# Minibinder mutations against RimM

The target was RimM, a bacterial ribosome maturation factor. Its binding site was a patch of strands and neighbouring loops with both hydrophobic and polar side chains.

Target sequence: MDNRSGSLLEIGKIVGTHGLRGDLKVRLHSGTPEILLDADQVTLHLPSGEKLTVEPTRQSLHKGQVLLRLQGYDSINQVEPMIGAQVLLHEAQLPELEEDEYYWADLKGLQVVDQQKGVLGKLHQMFNTAAHDTYVVTGPYGEVLIPAVAQFIQEIDLDQRVMRVDLPEGLVPDEE

Starting minibinder, 76 residues: SNYYEDLVKELVKELGKSYDRTRRTIFAHIQVLKAELKEAEEAEEKDEELIAQIKEAIEGLEKKHEEYKALVKAAQ

A model of the two together, with the target as the first chain:
Amino acid sequence: MDNRSGSLLEIGKIVGTHGLRGDLKVRLHSGTPEILLDADQVTLHLPSGEKLTVEPTRQSLHKGQVLLRLQGYDSINQVEPMIGAQVLLHEAQLPELEEDEYYWADLKGLQVVDQQKGVLGKLHQMFNTAAHDTYVVTGPYGEVLIPAVAQFIQEIDLDQRVMRVDLPEGLVPDEE
Amino acid sequence: SNYYEDLVKELVKELGKSYDRTRRTIFAHIQVLKAELKEAEEAEEKDEELIAQIKEAIEGLEKKHEEYKALVKAAQ
């Protein structure tokens, strides 16, 4: 089975460095740190636009972030340009999702449609809170923050690339 | 000077955008809690302690939401 031909999925971002030996701090978008701690290959999409596929030489967990050291990159000077890079894995490296779980890469760019307000725009960011994830959608109403909870998310159709929501009064700003 | 007056205005405007995103995040949490409250009040076996806790949380966040509304207005 050739899973290496599957899509690359963004699973996190390099948010900084740690120490002097080229450790990179990775913030995962969602999921457990094991997906990165156990990875034998990662792909970086650098801020320069360059893609780099490398083997990790060390992975560890530190305060909810993964520290990542890369083969051939063992000093802070070599890895500082990687800050802001997207961290990607092939689909085959990822665990099977539970029902109603989604990878960020599958959600990014979905058109979001509200039952009352219609098209809200495109899902382009998400962030975590203590209680739930929050989707950031931008379109004709500006920025709309949508809690990723079953009460509001009615359907995610990855084939049609649409997320249907039913948001309570006041969550959608007035149209600009 | 006019330069420094303009700089202060731009920094205050950027702070106002940050306050507004925080305000909207608080409002979104309030809506989630309201949905959870509705579910708790409609349950066959009501948990009155849970219902009271959710109501208290909503009240606290509504106060915070009003505080941030005022900060956003002041930054405009």
């Amino acid at each position: 089975m050739d899973n290496r031909s599957g899509s690359l999925l963004e699973i996190g971002k390099i948010v900084g460095t740690h120490g002097l030996r080229g450790d990179l701090k990775v913030r995962l978008h969602s999921g457990t740190p094991e997906i990165l701690l156990d990875a034998d290959q990662v792909t970086l999409h650098l801020p320069s636009g360059e893609k780099l596929t490398v083997e990790p030489t060390r992975q560890s967990l530190h305060k909810g972030q993964v520290l990542l050291r890369l083969q051939g990159y063992d000093s802070i000077n070599q890895v500082e340009p990687m800050i802001g890079a997207q961290v990607l894995l092939h689909e085959a490296q990822l665990p099977e999702l539970e029902e109603d779980e989604y990878y960020w890469a599958d959600l990014k760019g979905l058109q979001v449609v509200d039952q009352q307000k219609g098209v809200l725009g495109k899902l382009h960011q998400m962030f975590n809170t203590a209680a739930h994830d929050t989707y950031v959608v931008t379109g004709p109403y500006g920025e709309v923050l949508i809690p990723a909870v079953a009460q509001f998310i009615q359907e995610i159709d990855l084939d049609q690339r649409v997320m249907r929501v039913d948001l309570p009064e006041g969550l959608v700003p007035d149209e600009e | 000077s006019n330069y420094y007056e303009d700089l202060v205005k731009e920094l205050v405007k950027e702070l106002g955008k940050s306050y507004d995103r925080t305000r909207r995040t608080i409002f979104a949490h309030i809506q989630v809690l309201k949905a959870e409250l509705k579910e708790a009040e409609e349950a066959e076996e009501k948990d009155e302690e849970l219902i009271a806790q959710i109501k208290e949380a909503i009240e606290g966040l509504e106060k915070k939401h009003e505080e941030y509304k005022a900060l956003v207005k002041a930054a405009q």

The starting binder met the site through helix 2. Its R21 and R24 formed salt bridges with target E143, while its F27, A28, Q31 and V32 covered a largely nonpolar area including target P147, F152, P168 and L171. Binder H29 hydrogen-bonded to target H132.

All structures and binding effects described here were computed, not measured. Each step mutated the parent, meaning the best binder so far, and was compared with it.

1. With R21F, T25I, F27K and Q31G, computed binding went down. No reliable pose emerged, so the new contacts were unknown. Phenylalanine could not keep the salt bridge to target E143, and glycine left no side chain to lie against target F152, P168 and L171. Either loss may have contributed.

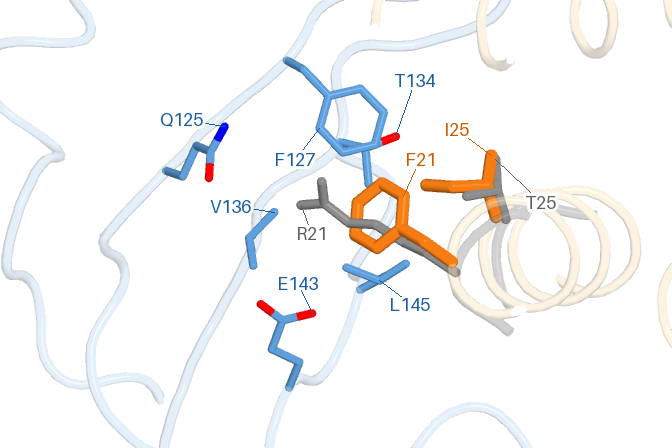
Binder R21F and T25I near target F127, E143 and L145, with old side chains in gray, new ones in orange and target residues in blue. In every panel, a dashed line is a polar contact in that particular model; some don't hold up in repeat predictions, and the text doesn't count them.

2. The combination of R21L, R24Y, T25F and A28L ranked worse. This binder could not be placed with confidence. Both arginines that had paired with target E143 were gone, and their uncharged replacements probably suited that acidic residue poorly.

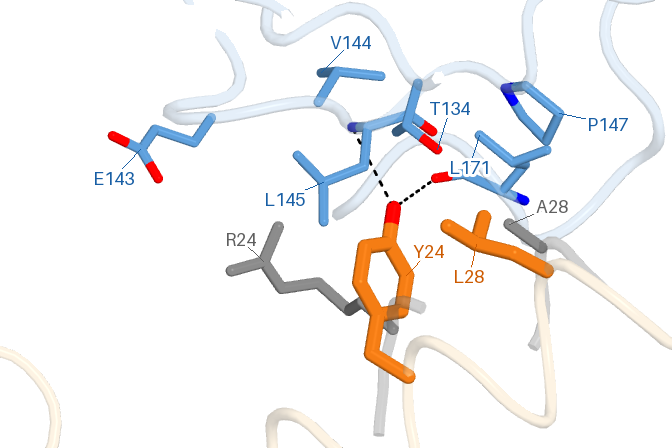
Binder A28L and R24Y near target E143, L145, P147 and L171.

3. After T25F, A28F, Q31V and V32Y, computed binding went down sharply. The pose was uncertain. In the parent, the small A28 and V32 had both rested on target P147, so aromatic rings may have been too bulky to let helix 2 settle there.

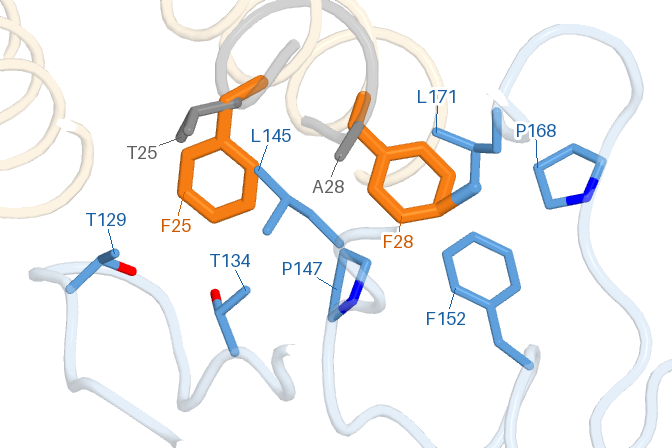
Binder A28F and T25F near target L145, P147 and F152.

4. T25A alone ranked far better and became the parent. Like threonine, alanine only grazed target F127 and L145. The gains appeared on helix 1, where binder L7 and E10 now met target T129 and E10 hydrogen-bonded to the backbone of target A130. Binder H29 lost its packing against target H132. Alanine is smaller and favors a helix more than threonine does, which may have helped helix 1 seat against this loop.

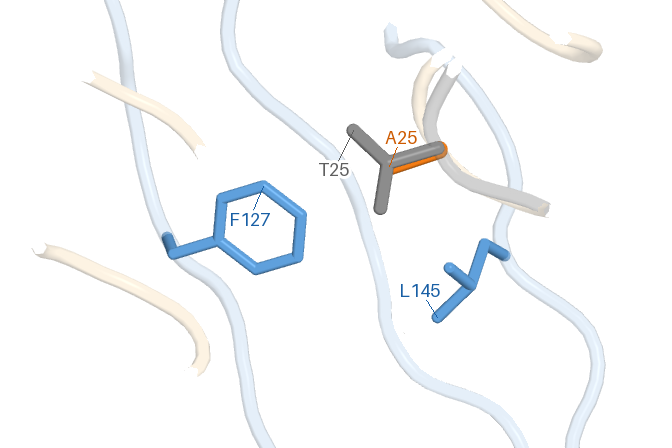
Binder T25A beside target F127 and L145.

5. A28F with E39G ranked far worse. No dependable pose was found. Binder E39 had packed against and hydrogen-bonded to target Q151, which required a side chain that glycine lacks. Glycine may also have loosened the helix, and the phenylalanine may have crowded target P147.

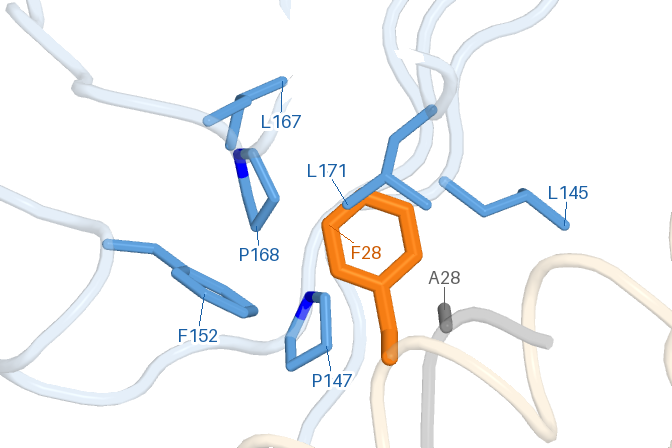
Binder A28F near target P147, F152, P168 and L171.

6. E10S, E14M, E36T and E39D together sent computed binding down. Binder M14 added target N128 and T129 to the existing contact with F127, but S10 had no lasting hold on the target, and binder L11 left target T129. The shorter D39 lost the hydrogen bond to target Q151, which binder position 36 still only brushed. These losses apparently outweighed the methionine's wider packing.

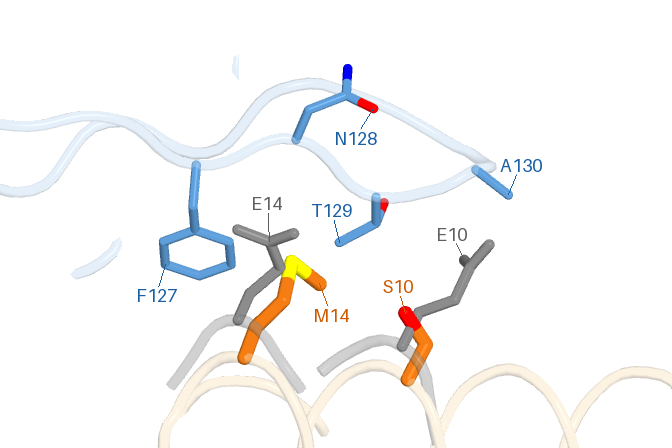
Binder E14M and E10S beside target F127, N128, T129 and A130.

7. The pair H29E and Q31I ranked far worse. Binder E29 kept the hydrogen bond to target H132, while I31 held target F152 and P168 but not L171. Binder L11, F27 and V32 lost target T129, L171 and H132, respectively, although binder L15 gained target L145 and binder A28 gained target L171. The spread of changes suggested a shifted fit that could not be assigned to either mutation.

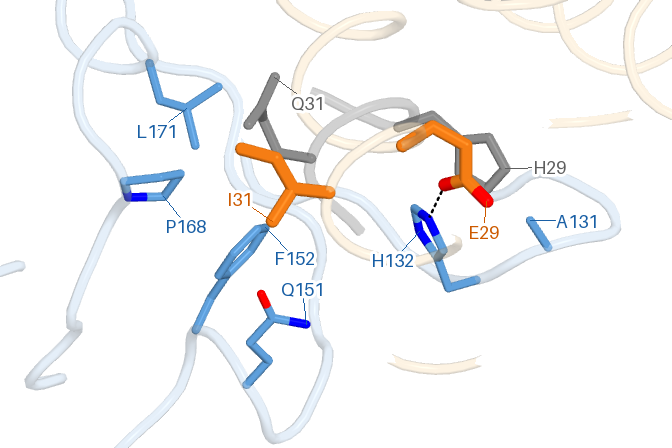
Binder Q31I and H29E near target H132, F152, P168 and L171.

8. With K64Y and A75E, computed binding went up, and both were carried forward. Both positions lay on helix 3 and made no stable target contact before or after. Elsewhere, binder E14 and V32 lost their packing against target F127 and H132, respectively. The contacts did not explain the gain.

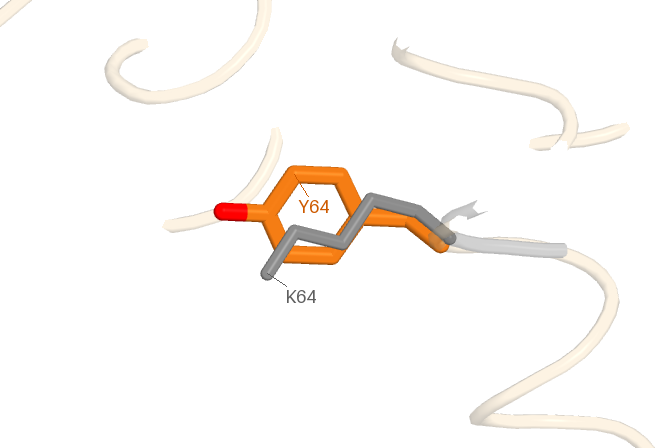
Binder K64Y, with no target residue close enough to be drawn.

9. E10S on its own ranked worse. Serine kept a hydrogen bond to the backbone of target A130, but neither it nor binder L7 lay against target T129. Renewed contact between binder E14 and target F127 did not compensate. Glutamate's length therefore seemed useful, letting one side chain both pack and hydrogen-bond.

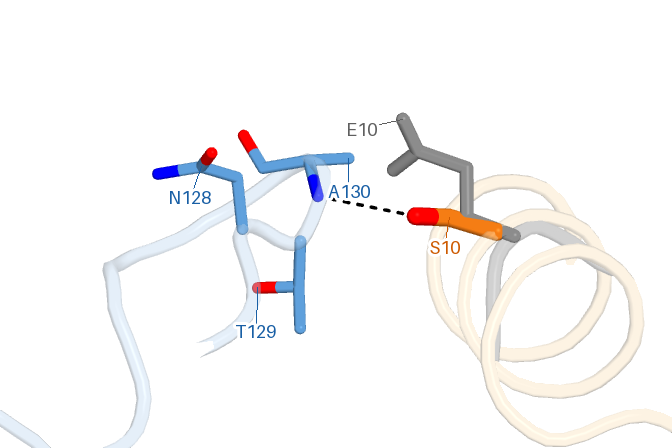
Binder E10S beside target N128, T129 and A130.

10. E10N, A25L, Q31K and K73E drove computed binding far down. Binder L25 packed against target F127, T134 and L145, a fuller contact than alanine's. However, binder N10 merely rested on target A130, losing the hydrogen bond there and the contact with T129. Binder K31 kept target P168 but lost L171, and binder position 73 stayed off the interface. Filling the space at position 25 was not enough to offset the other changes, and may itself have hurt.

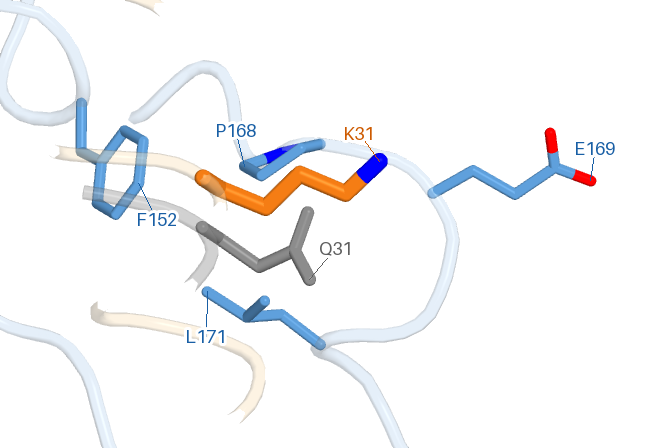
Binder Q31K near target F152, P168, E169 and L171.

11. The variant carrying E10Q, E14D, K63E and E67K ranked worse. Binder Q10 still lay against target T129 but lost the bond to A130, perhaps because an amide accepts hydrogen bonds less strongly than a carboxylate. Binder L11 also left target T129. Binder position 14 remained marginal, and the helix 3 mutations had no steady partners on the target.

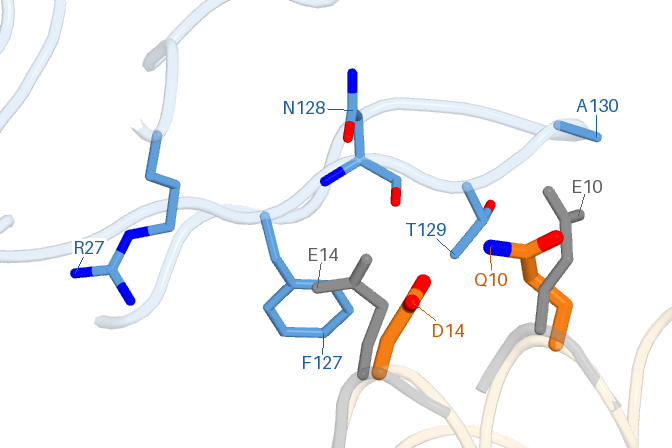
Binder E10Q and E14D near target F127, N128, T129 and A130.

12. On the single mutation L11E, computed binding went down steeply. Glutamate still touched target T129, but binder E10 lost both its packing and its hydrogen bond, and binder L7 slid from target T129 to A130. Added packing by binder H29 and Q31 on target H132 and F152, respectively, did not make up for this. A charge in place of the greasy leucine probably unsettled helix 1 on this surface.

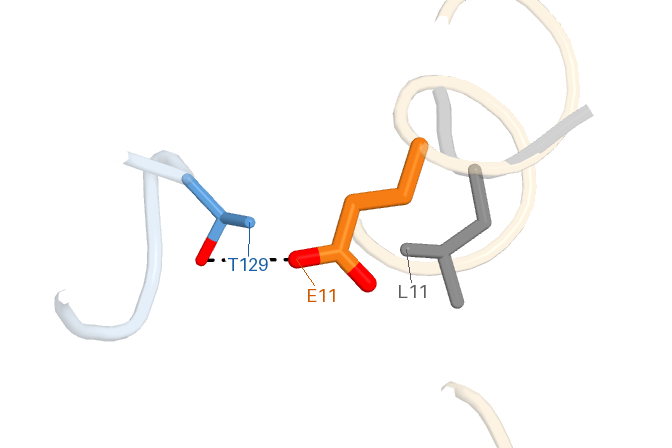
Binder L11E beside target T129, with the old binder laid onto the new pose.

13. Q31M left computed binding essentially unchanged, and the parent was kept. Methionine stayed against target P168 but lost L171. This suggested that neither glutamine's amide nor its contact with target L171 was essential.

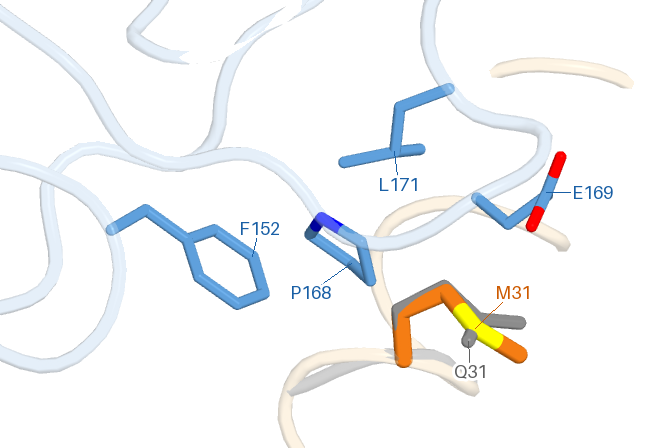
Binder Q31M near target F152, P168, E169 and L171.

14. Together, E10N, L15Y, Y64L and V72I ranked far worse. The larger Y15 reached target L145 as well as F127, but binder N10 only skimmed target T129 and A130, and binder L11 lost target T129. A looser hold on that loop was a plausible cause. Binder positions 64 and 72 stayed off the interface, though they could have affected the fold.

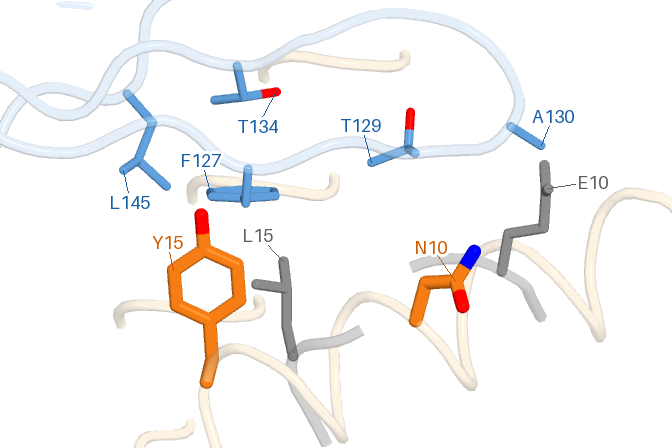
Binder L15Y and E10N near target F127, T129, A130 and L145.

15. With Y3F, E10L, E14L and F27D, computed binding went down by a wide margin. The pose could not be trusted. Binder Y3 and E14 had made only glancing contacts, so the other mutations were likelier causes. Leucine could not reproduce glutamate's hydrogen bond to target A130, and aspartate put a charge where a ring had covered target G170 and L171.

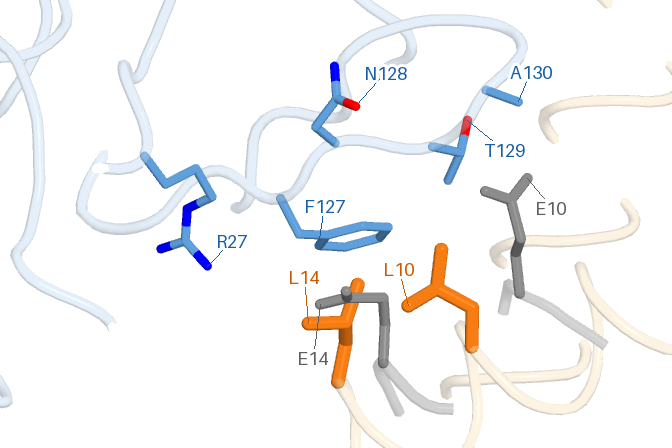
Binder E10L and E14L near target F127, N128, T129 and A130.

16. A25R by itself ranked far worse. Arginine packed against target F127 and L145, which alanine had hardly reached. Yet binder L7 and E10 came away from target T129, and the hydrogen bond to target A130 vanished. These were the very contacts gained in step 4, suggesting that a large residue here propped helix 1 away from the loop.

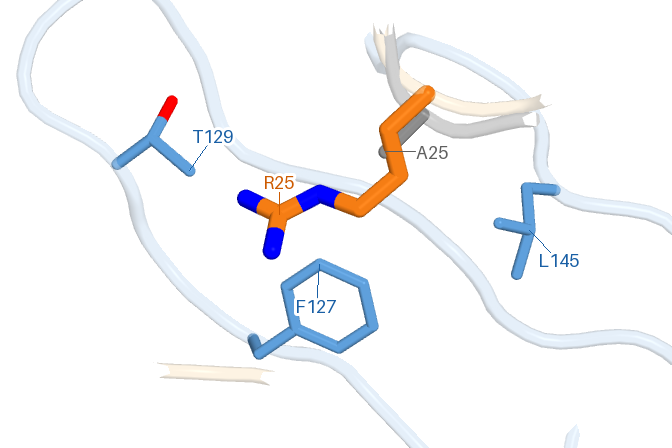
Binder A25R beside target F127, T129 and L145.

17. Y4E, H29D, E36Q and A70E brought computed binding up, and all were kept. Binder D29 preserved the hydrogen bond to target H132. Binder L11 and E14 gained packing against target F127 and binder V32 regained target H132, while binder Q31 lost target L171. Binder position 36 still only brushed target Q151, and positions 4 and 70 had no stable target contact. The short aspartate may have allowed a closer fit, but its effect was not isolated.

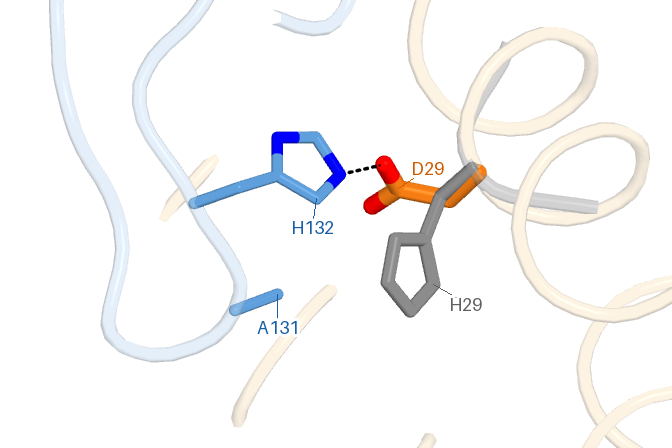
Binder H29D beside target A131 and H132.

The best design overall came from step 17. It carried Y4E, T25A, H29D, E36Q, K64Y, A70E and A75E, ranked far better than the start, and had a confidently predicted interface.

Final sequence: SNYEEDLVKELVKELGKSYDRTRRAIFADIQVLKAQLKEAEEAEEKDEELIAQIKEAIEGLEKYHEEYKELVKAEQ

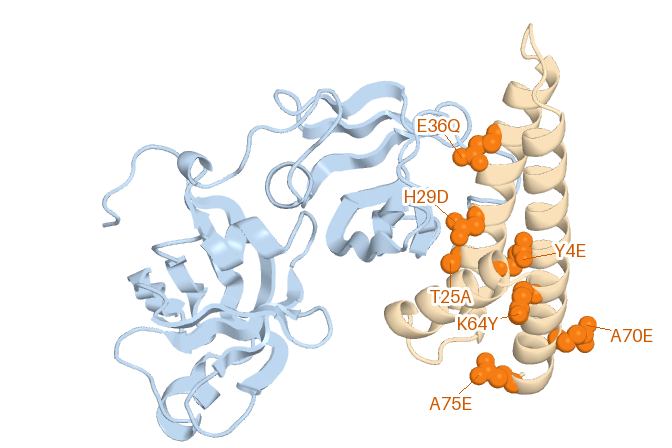
The whole final complex, with the target in pale blue, the binder in pale orange and side chains that differ from the start as orange spheres.

The predictions favored a binder that laid both helix 1 and helix 2 on RimM. On helix 2, binder R21 and R24 supplied positive charge for target E143, and the ring of binder F27 covered target G170 and L171. Compact nonpolar side chains at binder positions 28 and 32 fitted over target P147, while binder D29 and E39 hydrogen-bonded to target H132 and Q151, respectively. These positions were only mutated in combinations, so their individual importance remained an inference. Binder position 31 tolerated either glutamine or methionine against target P168.

The clearest predicted preferences were for a small alanine at binder position 25, a hydrophobic leucine at 11 and a glutamate at 10, long enough to lie on target T129 while bonding to the backbone of A130. The predictions argued against bulk at binder positions 25 and 28, charge at 11 and 27, shorter side chains at 10 and 39, and removal of the arginines. Extra local packing did not improve computed binding when it came with a looser hold on target T129 and A130.